Researcher: The binder covers a largely helical surface of acyl carrier protein from Owenweeksia hongkongensis, where hydrophobic side chains lie among acidic and basic ones.

The target sequence is: MSPAEVSEELLKFIQENLVDASLELTSKTDLHNVAGIDSMAMVEIILFIERKFGVSFSDDELNPKIFISVEVLSEAVLTHD

The starting antibody Fv is: VH: QVQLVQSGAEVKKPGSSVKVSCKASGGSFYLLVISWVRQAPGQGLEWMGWILIILDKTNYAQKFQGRVIITADESSNTAYMELNSLKSEDTAVYYCAKEDKLEVQEDSTNSALVMDIWGQGTMVTVSS VL: DIVLTQTPLSLPVSLGDQASISCRSSQSLLFSKGKTNLHWYLQKPGQSPKLLIYKVSNRASGVPDRFSGSGSGTDFTLKISRVEAEDLGVYFCSQYRYGKPFTFGAGTKLELK

This is the structural model for those sequences.
Amino acid sequence: MSPAEVSEELLKFIQENLVDASLELTSKTDLHNVAGIDSMAMVEIILFIERKFGVSFSDDELNPKIFISVEVLSEAVLTHD
Amino acid sequence: QVQLVQSGAEVKKPGSSVKVSCKASGGSFYLLVISWVRQAPGQGLEWMGWILIILDKTNYAQKFQGRVIITADESSNTAYMELNSLKSEDTAVYYCAKEDKLEVQEDSTNSALVMDIWGQGTMVTVSS
Amino acid sequence: DIVLTQTPLSLPVSLGDQASISCRSSQSLLFSKGKTNLHWYLQKPGQSPKLLIYKVSNRASGVPDRFSGSGSGTDFTLKISRVEAEDLGVYFCSQYRYGKPFTFGAGTKLELK
């Protein structure tokens, strides 16, 4: 998986399902303060990641910092073994 | 098929507390989102809050902030709602309900944030 | 908070009638790609609420096709093409937008004339 491929899939999923129609999401958009991503939406993103990329985060890895932006989240997915 | 079974009816005095249980069966408990909704006699539905069990995170309606505590116990597959400082206007049927995805079969996980399975309700009567 | 206003609050009908219930939102519920978390529940007398319609127009499992939902933005409608006795009860709309509280409409009681 390339960084661009992971980021593109995450942007598509979040843009299509989890954010206000008026918002134009980019990989740098602040997911909490601008996009309105809450804990419920984070669970949806975690489940999508597991299904799409085969990556399961442990409880220790589930923290707000990896959900700052799609850019940061994509790196967390790519560096996960 | 997840099922939600709630604890029995309770009669309480003003100023006391009530803790209603909601036992889940037939699914992966830690993946559930459990909401609590109440309904006063002859009235509509009032959302109180939810718990996202996997993250152990709660979100409460402003009206109940400071009086409601929602918790979950993974060892018993049971969610709880505790309401403190009870008043007569807290007399209601209290429901637990879970979110489920009616279209979970697809790659696109689309949580509709619907309460598709409801417990049977717990009548809580607050009277002096 | 997003306020949902249902009209009418009481809807007397005869069996076989067409029925229509409105739910109006204080803010647009339009999400990306036209998605909207606006749902309908039916609560029959003495029972827990039961999901009827999700995301505006999708019938929940086991819901007859005489029920249909429509709408966009702030205005939503539930229609029953031919009311049957099992359809009597109180209908609630609900909404959720990520980052905001869950809310319900006040309900519409569908009852016999």
């Amino acid at each position: 998986m390339s960084p661009a491929e992971v980021s593109e899939e995450l942007l598509k999923f979040i843009q299509e399902n989890l954010v206000d129609a008026s918002l134009e999401l980019t990989s740098k958009t602040d997911l909490h303060n601008v996009a309105g991503i809450d804990s419920m939406a984070m669970v949806e993103i975690i489940l999508f990641i597991e299904r799409k990329f085969g990556v399961s985060f442990s409880d220790d890895e589930l923290n707000p910092k990896i959900f700052i932006s799609v850019e940061v989240l994509s790196e967390a997915v790519l560096t996960h073994d | 098929q997840v099922q939600l079974v709630q604890s029995g009816a309770e009669v309480k005095k003003p100023g006391s507390s009530v803790k209603v249980s909601c036992k889940a069966s037939g699914g992966s408990f830690y993946l559930l989102v459990i909401s609590w909704v109440r309904q006063a006699p002859g009235q509509g539905l009032e959302w109180m809050g939810w718990i996202l069990i996997i993250l152990d995170k709660t979100n409460y309606a402003q009206k109940f902030q400071g009086r409601v505590i929602i918790t979950a116990d993974e060892s018993s597959n049971t969610a709880y709602m505790e309401l403190n400082s009870l008043k007569s206007e807290d007399t209601a049927v209290y429901y637990c309900a879970k979110e489920d995805k009616l279209e979970v079969q697809e790659d696109s996980t689309n949580s509709a944030l619907v309460m598709d399975i409801w417990g049977q309700g717990t009548m809580v009567t607050v009277s002096s | 908070d997003i306020v949902l206003t249902q009209t009418p609050l009481s809807l007397p009908v005869s069996l076989g009638d067409q029925a229509s219930i409105s739910c109006r939102s204080s803010q647009s519920l339009l999400f990306s790609k036209g998605k909207t978390n606006l749902h309908w529940y039916l609560q029959k007398p003495g029972q827990s609420p039961k999901l009827l319609i999700y995301k505006v127009s999708n019938r929940a499992s086991g819901v007859p096709d005489r029920f249909s939902g429509s709408g966009s933005g702030t205005d939503f409608t539930l229609k029953i093409s031919r009311v049957e006795a099992e359809d009597l009860g109180v209908y609630f709309c609900s909404q959720y937008r990520y980052g905001k509280p869950f809310t319900f409409g006040a309900g519409t009681k569908l009852e016999l004339k």

Modeller: Every structure and binding outcome here is computed rather than measured. Numbering is sequential along each chain. Antibody residues are marked heavy or light, and unmarked ones are the target's.

Researcher: What do heavy L52D and L55I in CDR-H2 do, together with heavy T109D in CDR-H3?

Modeller: This mutant is predicted to bind worse than the start. Neither has a reliable placement on the target, so contacts cannot explain the difference. The start remains the incumbent, the best design so far.

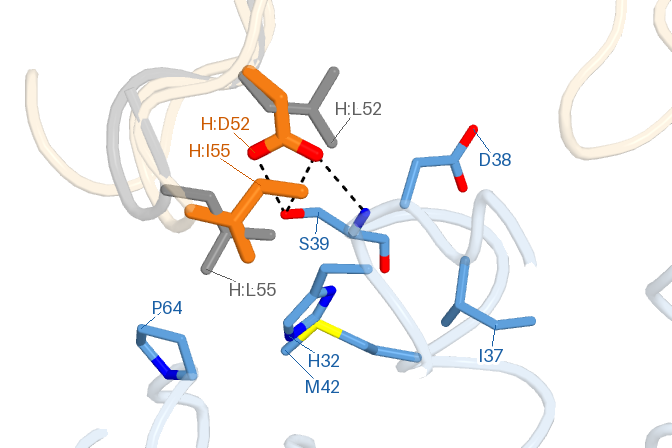
Heavy L55I and L52D near target D38, S39 and M42, with the old binder laid onto the new pose; old side chains are gray, new ones orange and target residues blue. Throughout, dashed lines are the polar contacts of just the one model drawn; some don't hold up in repeat predictions, and the text doesn't count them.

Researcher: And heavy L55F with heavy K101Q, in CDR-H3?

Modeller: The pair is predicted to bind better and becomes the incumbent. A credible pose appears, with heavy F55 against M42, V43 and I46, while heavy Q101 just grazes L47. A broad aromatic ring plausibly covers that hydrophobic helix face better than leucine, though either mutation could contribute.

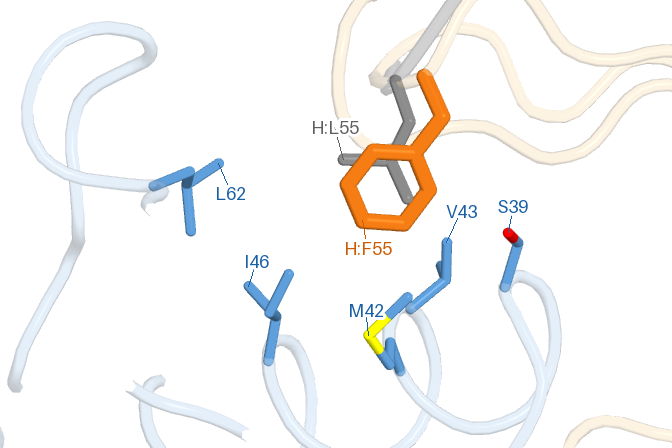
Heavy L55F beside target M42, V43 and I46.

Researcher: What about heavy L31K in CDR-H1, heavy F55H, and light S32N in CDR-L1?

Modeller: By the model, this mutant is less likely to bind. In the incumbent, heavy L31 rests on L47, heavy F55 covers the hydrophobic patch, and light S32 hydrogen-bonds to the E16 backbone. The mutant's placement is uncertain. Making two hydrophobic contacts polar may be costly, but the three effects cannot be separated.

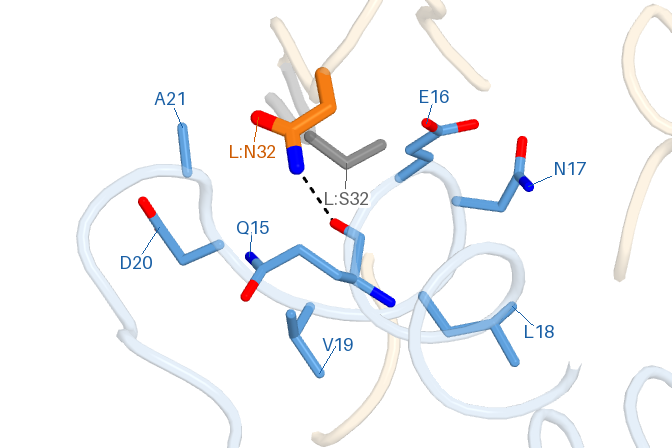
Light S32N near target E16, N17 and L18.

Researcher: How does heavy L102S, in CDR-H3, fare with light S32I?

Modeller: It is predicted to bind far worse, with no dependable pose. Heavy L102 lies against F13, L47 and F48, a hydrophobic cluster that serine would cover poorly. Isoleucine at light 32 also replaces a small polar group beside E16 and N17 with branched bulk. Either could hurt.

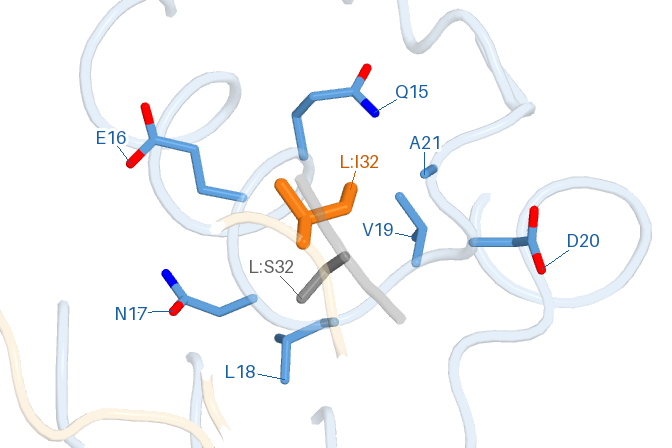
Light S32I beside the target stretch from Q15 to A21.

Researcher: What does heavy F55H do alone?

Modeller: The mutant is predicted to bind worse. The phenyl ring's packing against M42, V43 and I46 gives way to an unsettled pose. Histidine is aromatic too, but smaller and more polar, which suggests that this patch needs a large nonpolar surface.

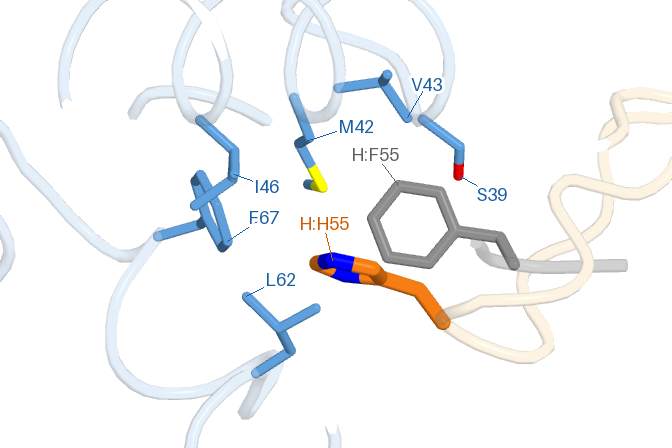
Heavy F55H near target M42, V43 and I46.

Researcher: And light S32M by itself?

Modeller: That makes binding far less likely, by the model. Serine sits against E16 and N17 and bonds to the E16 backbone, whereas with methionine the antibody cannot be placed reliably. The long side chain probably fits poorly, and it has no hydroxyl to offer.

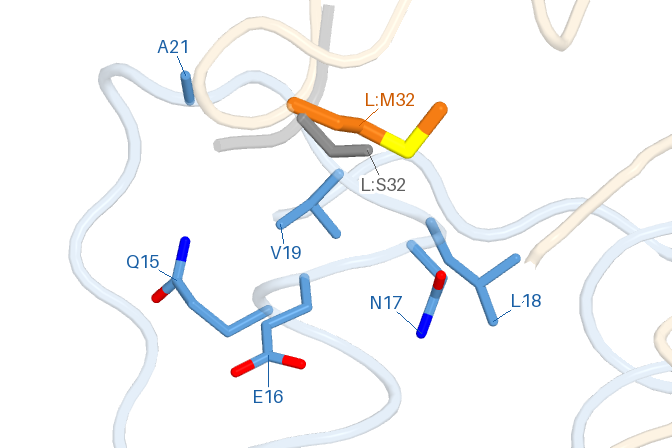
Light S32M near target Q15, E16 and N17.

Researcher: What happens with light Y98R, in CDR-L3?

Modeller: It is predicted to bind better and is carried forward. Tyrosine lies against L18, M40, A41 and E44, while arginine hydrogen-bonds to the backbones of L18 and G36. Its several donors and positive charge plausibly suit this acidic neighbourhood. Heavy Q101 also gains bonds to the E44 and F48 backbones and touches R51, although heavy L31 leaves L47 and heavy V104 leaves R51.

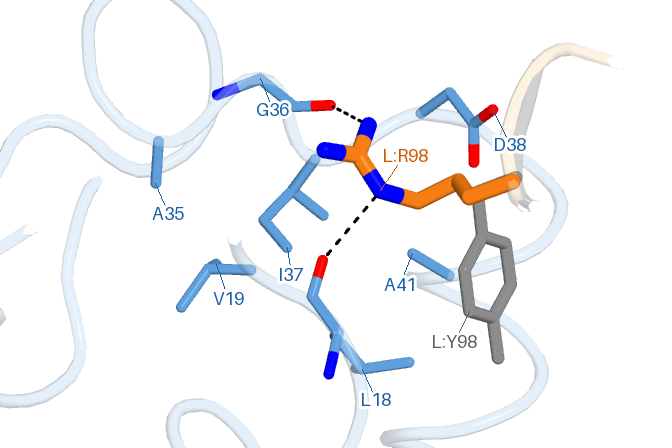
Light Y98R among target L18, G36, D38 and A41.

Researcher: How about heavy F55R and K57G in CDR-H2, plus heavy S108L in CDR-H3?

Modeller: This combination is predicted to bind far worse. In the incumbent, heavy K57 hydrogen-bonds to S39, and heavy S108 bonds to K52 and, through its backbone, to R51. The mutant has no trustworthy pose. Losing those polar side chains may matter, as may putting a charge where heavy F55 meets the hydrophobic patch.

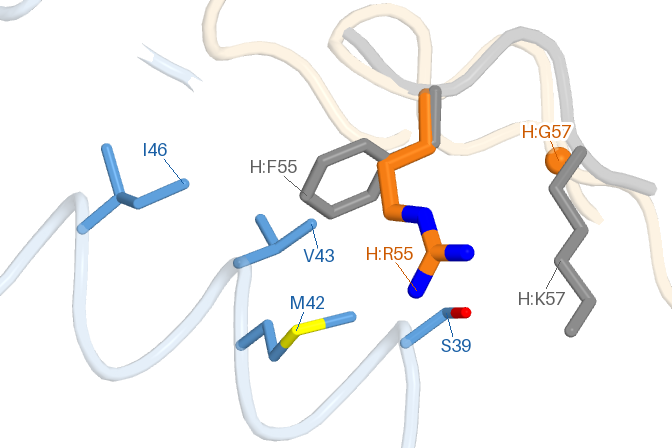
Heavy F55R and K57G near target S39, M42, V43 and I46, with the mutant laid onto the earlier design's pose.

Researcher: What of heavy F55L with light K33N, in CDR-L1?

Modeller: By the model, the pair is far less likely to bind, and its placement is unclear. It gives up the ring on M42, V43 and I46 and the lysine lying along Q15 and E16. That fits a preference for phenylalanine at heavy 55, without isolating it.

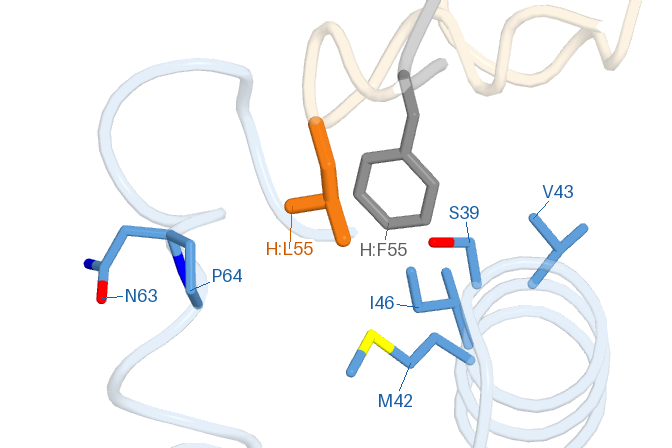
Heavy F55L near target M42, V43, I46 and P64.

Researcher: And heavy S111T, in CDR-H3?

Modeller: This mutant is predicted to bind better and takes over as incumbent. Threonine keeps the backbone hydrogen bond to N17 but drops serine's bond to R51. Heavy Q101 also stops packing against R51, and light S32 loses a bond to the N17 backbone. These losses do not explain the improvement.

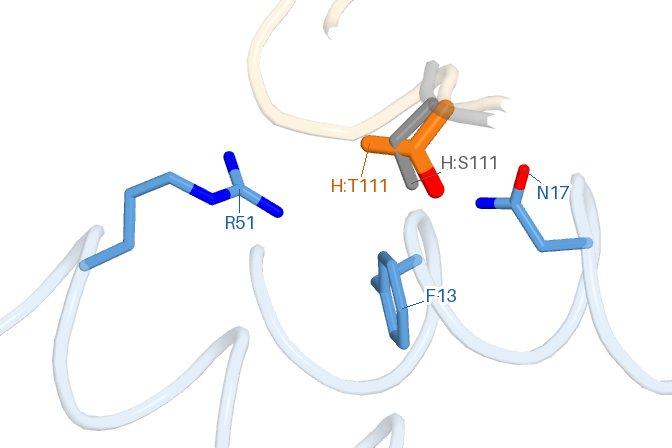
Heavy S111T with target F13, N17 and R51.

Researcher: What does light K35R do in CDR-L1?

Modeller: It is predicted to bind about as well, so the incumbent stays. Both side chains form a salt bridge with E16, suggesting that either positive group serves. Arginine adds packing on E16, and heavy T109 gains a hydrogen bond to K12, without evident benefit.

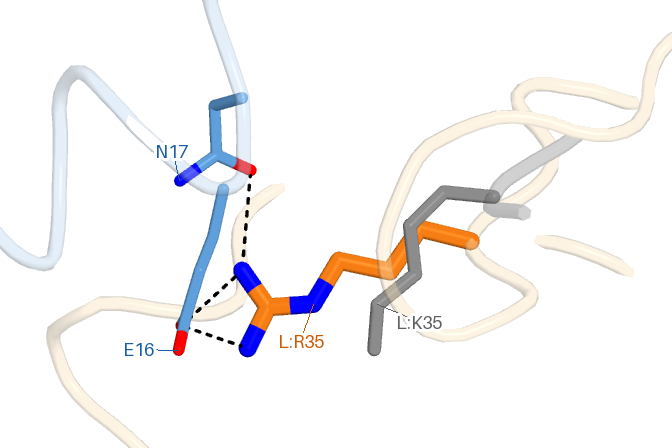
Light K35R beside target E16 and N17.

Researcher: How does heavy V33P, in CDR-H1, turn out?

Modeller: Binding becomes less likely, by the model. Proline keeps valine's contact with M40 and adds V43, while heavy T111 reaches F13 and heavy L113 reaches E44. However, the hydrogen bonds from heavy K57 to S39 and heavy S108 to K52 disappear. Proline's constrained backbone may disturb the loops more than the added packing repays.

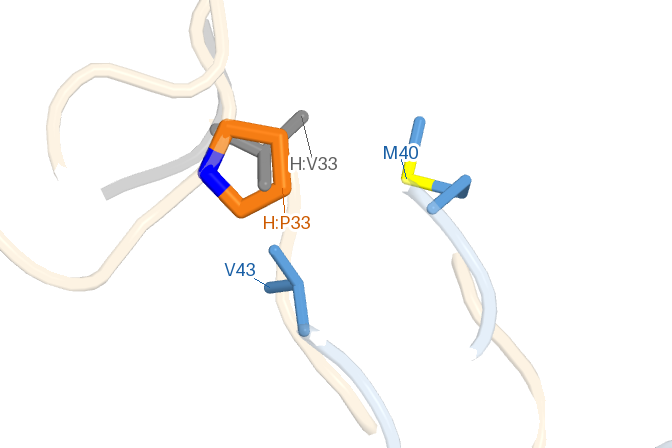
Heavy V33P with target M40 and V43.

Researcher: What about light F31S and S32T in CDR-L1, with light R98Y?

Modeller: Together they are predicted to bind far worse. Light F31 normally covers L18 and V19, and light S32 holds the E16 backbone, but neither replacement keeps a consistent contact. The pose shifts, light 98 moves from D38 to D60, heavy L52 leaves V43, and heavy K57 leaves S39. These light-chain positions may jointly hold the antibody's orientation.

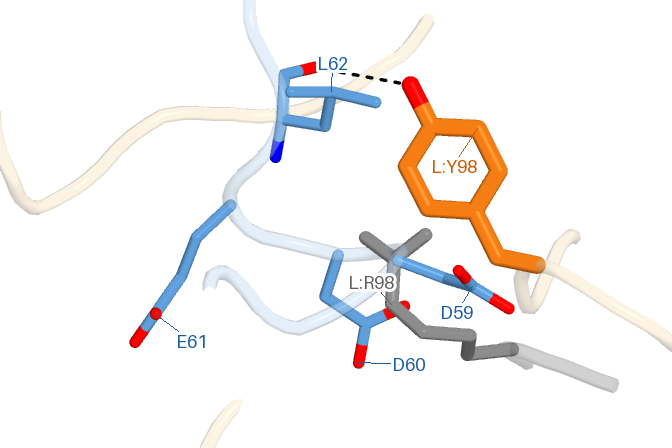
Light R98Y near target D59, D60 and E61, with the old binder laid onto the new pose.

Researcher: And heavy V33W with heavy T109D?

Modeller: The model makes this mutant far less likely to bind. Tryptophan extends from M40 to V43 and E44. Aspartate forms a salt bridge with K12, but gives up threonine's packing on F13 and F48 and sits near the negative E9. Despite some new packing elsewhere, heavy K57 and light S32 lose their hydrogen bonds to S39 and E16, and heavy L113 leaves M40. Crowding, charge repulsion or both could be responsible.

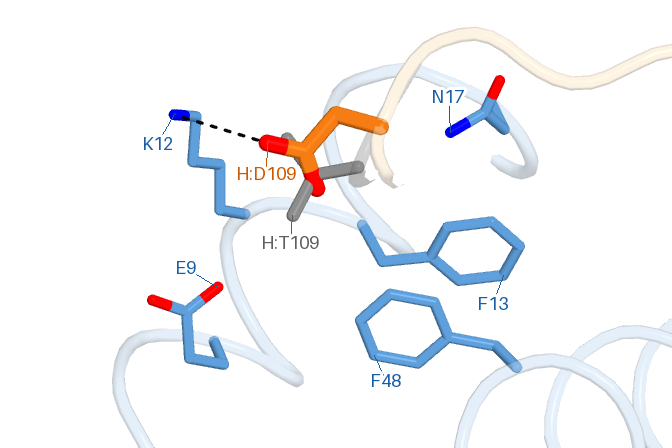
Heavy T109D among target E9, K12, F13 and F48.

Researcher: What comes of heavy Y30R in CDR-H1, heavy L52V and light K35R?

Modeller: This mutant is predicted to bind better and becomes the incumbent. At heavy 30, a hydrogen bond to the target's F57 backbone gives way to a salt bridge with D59. Heavy V52 keeps S39 and M40 but releases V43, and light R35 trades the E16 salt bridge for contact with N17. Heavy F55 gains packing on I46 and P64, as does heavy E103 on R51, while heavy K57 and S108 lose their bonds to S39 and K52. The new charge pair and a better-seated ring may explain the gain, but no single mutation can be credited.

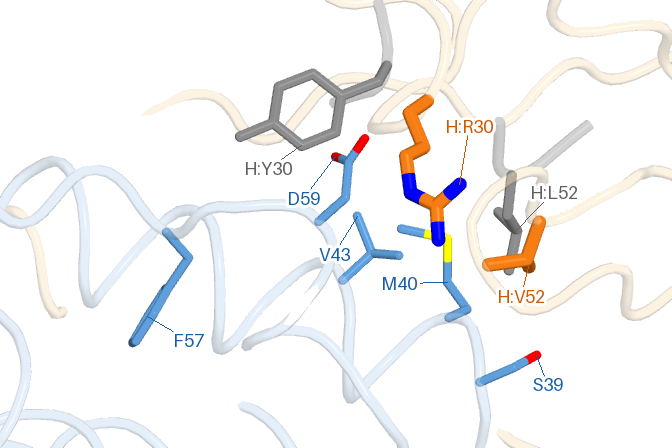
Heavy L52V and Y30R with target S39, M40, V43, F57 and D59.

Researcher: Which design is best overall?

Modeller: That incumbent, which is predicted to bind far better than the start and has a confidently modelled interface. It carries heavy Y30R, L52V, L55F, K101Q and S111T, with light K35R and Y98R.

Its sequence is: VH: QVQLVQSGAEVKKPGSSVKVSCKASGGSFRLLVISWVRQAPGQGLEWMGWIVIIFDKTNYAQKFQGRVIITADESSNTAYMELNSLKSEDTAVYYCAKEDQLEVQEDSTNTALVMDIWGQGTMVTVSS VL: DIVLTQTPLSLPVSLGDQASISCRSSQSLLFSKGRTNLHWYLQKPGQSPKLLIYKVSNRASGVPDRFSGSGSGTDFTLKISRVEAEDLGVYFCSQYRRGKPFTFGAGTKLELK

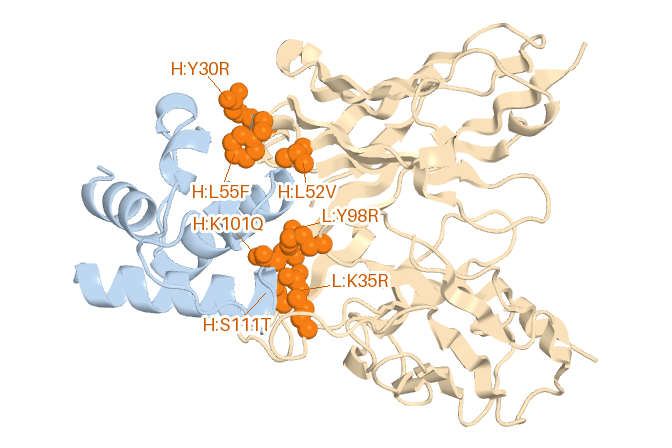
The whole final complex, with the target pale blue, the binder pale orange and side chains that differ from the start as orange spheres.

Researcher: What does this target want from a binder?

Modeller: The predictions favor hydrophobic cover for M40, M42, V43 and I46, with phenylalanine at heavy 55 and valine at heavy 33. Around that core, they favor a small hydrogen-bonding serine at light 32, threonine at heavy 111 beside N17, and arginine at light 98, which finally pairs with D38 and E44. Support for heavy R30 at D59, heavy Q101 at E44, heavy T109 at F48 and light F31 at L18 and V19 comes only from combined mutations.

They disfavor polar or charged replacements at heavy 55, larger side chains at light 32, proline at heavy 33 and, less certainly, tryptophan there or an acid near E9. Extra contacts alone do not reliably improve predicted binding; the side chain's size and chemistry need to suit the surface it meets.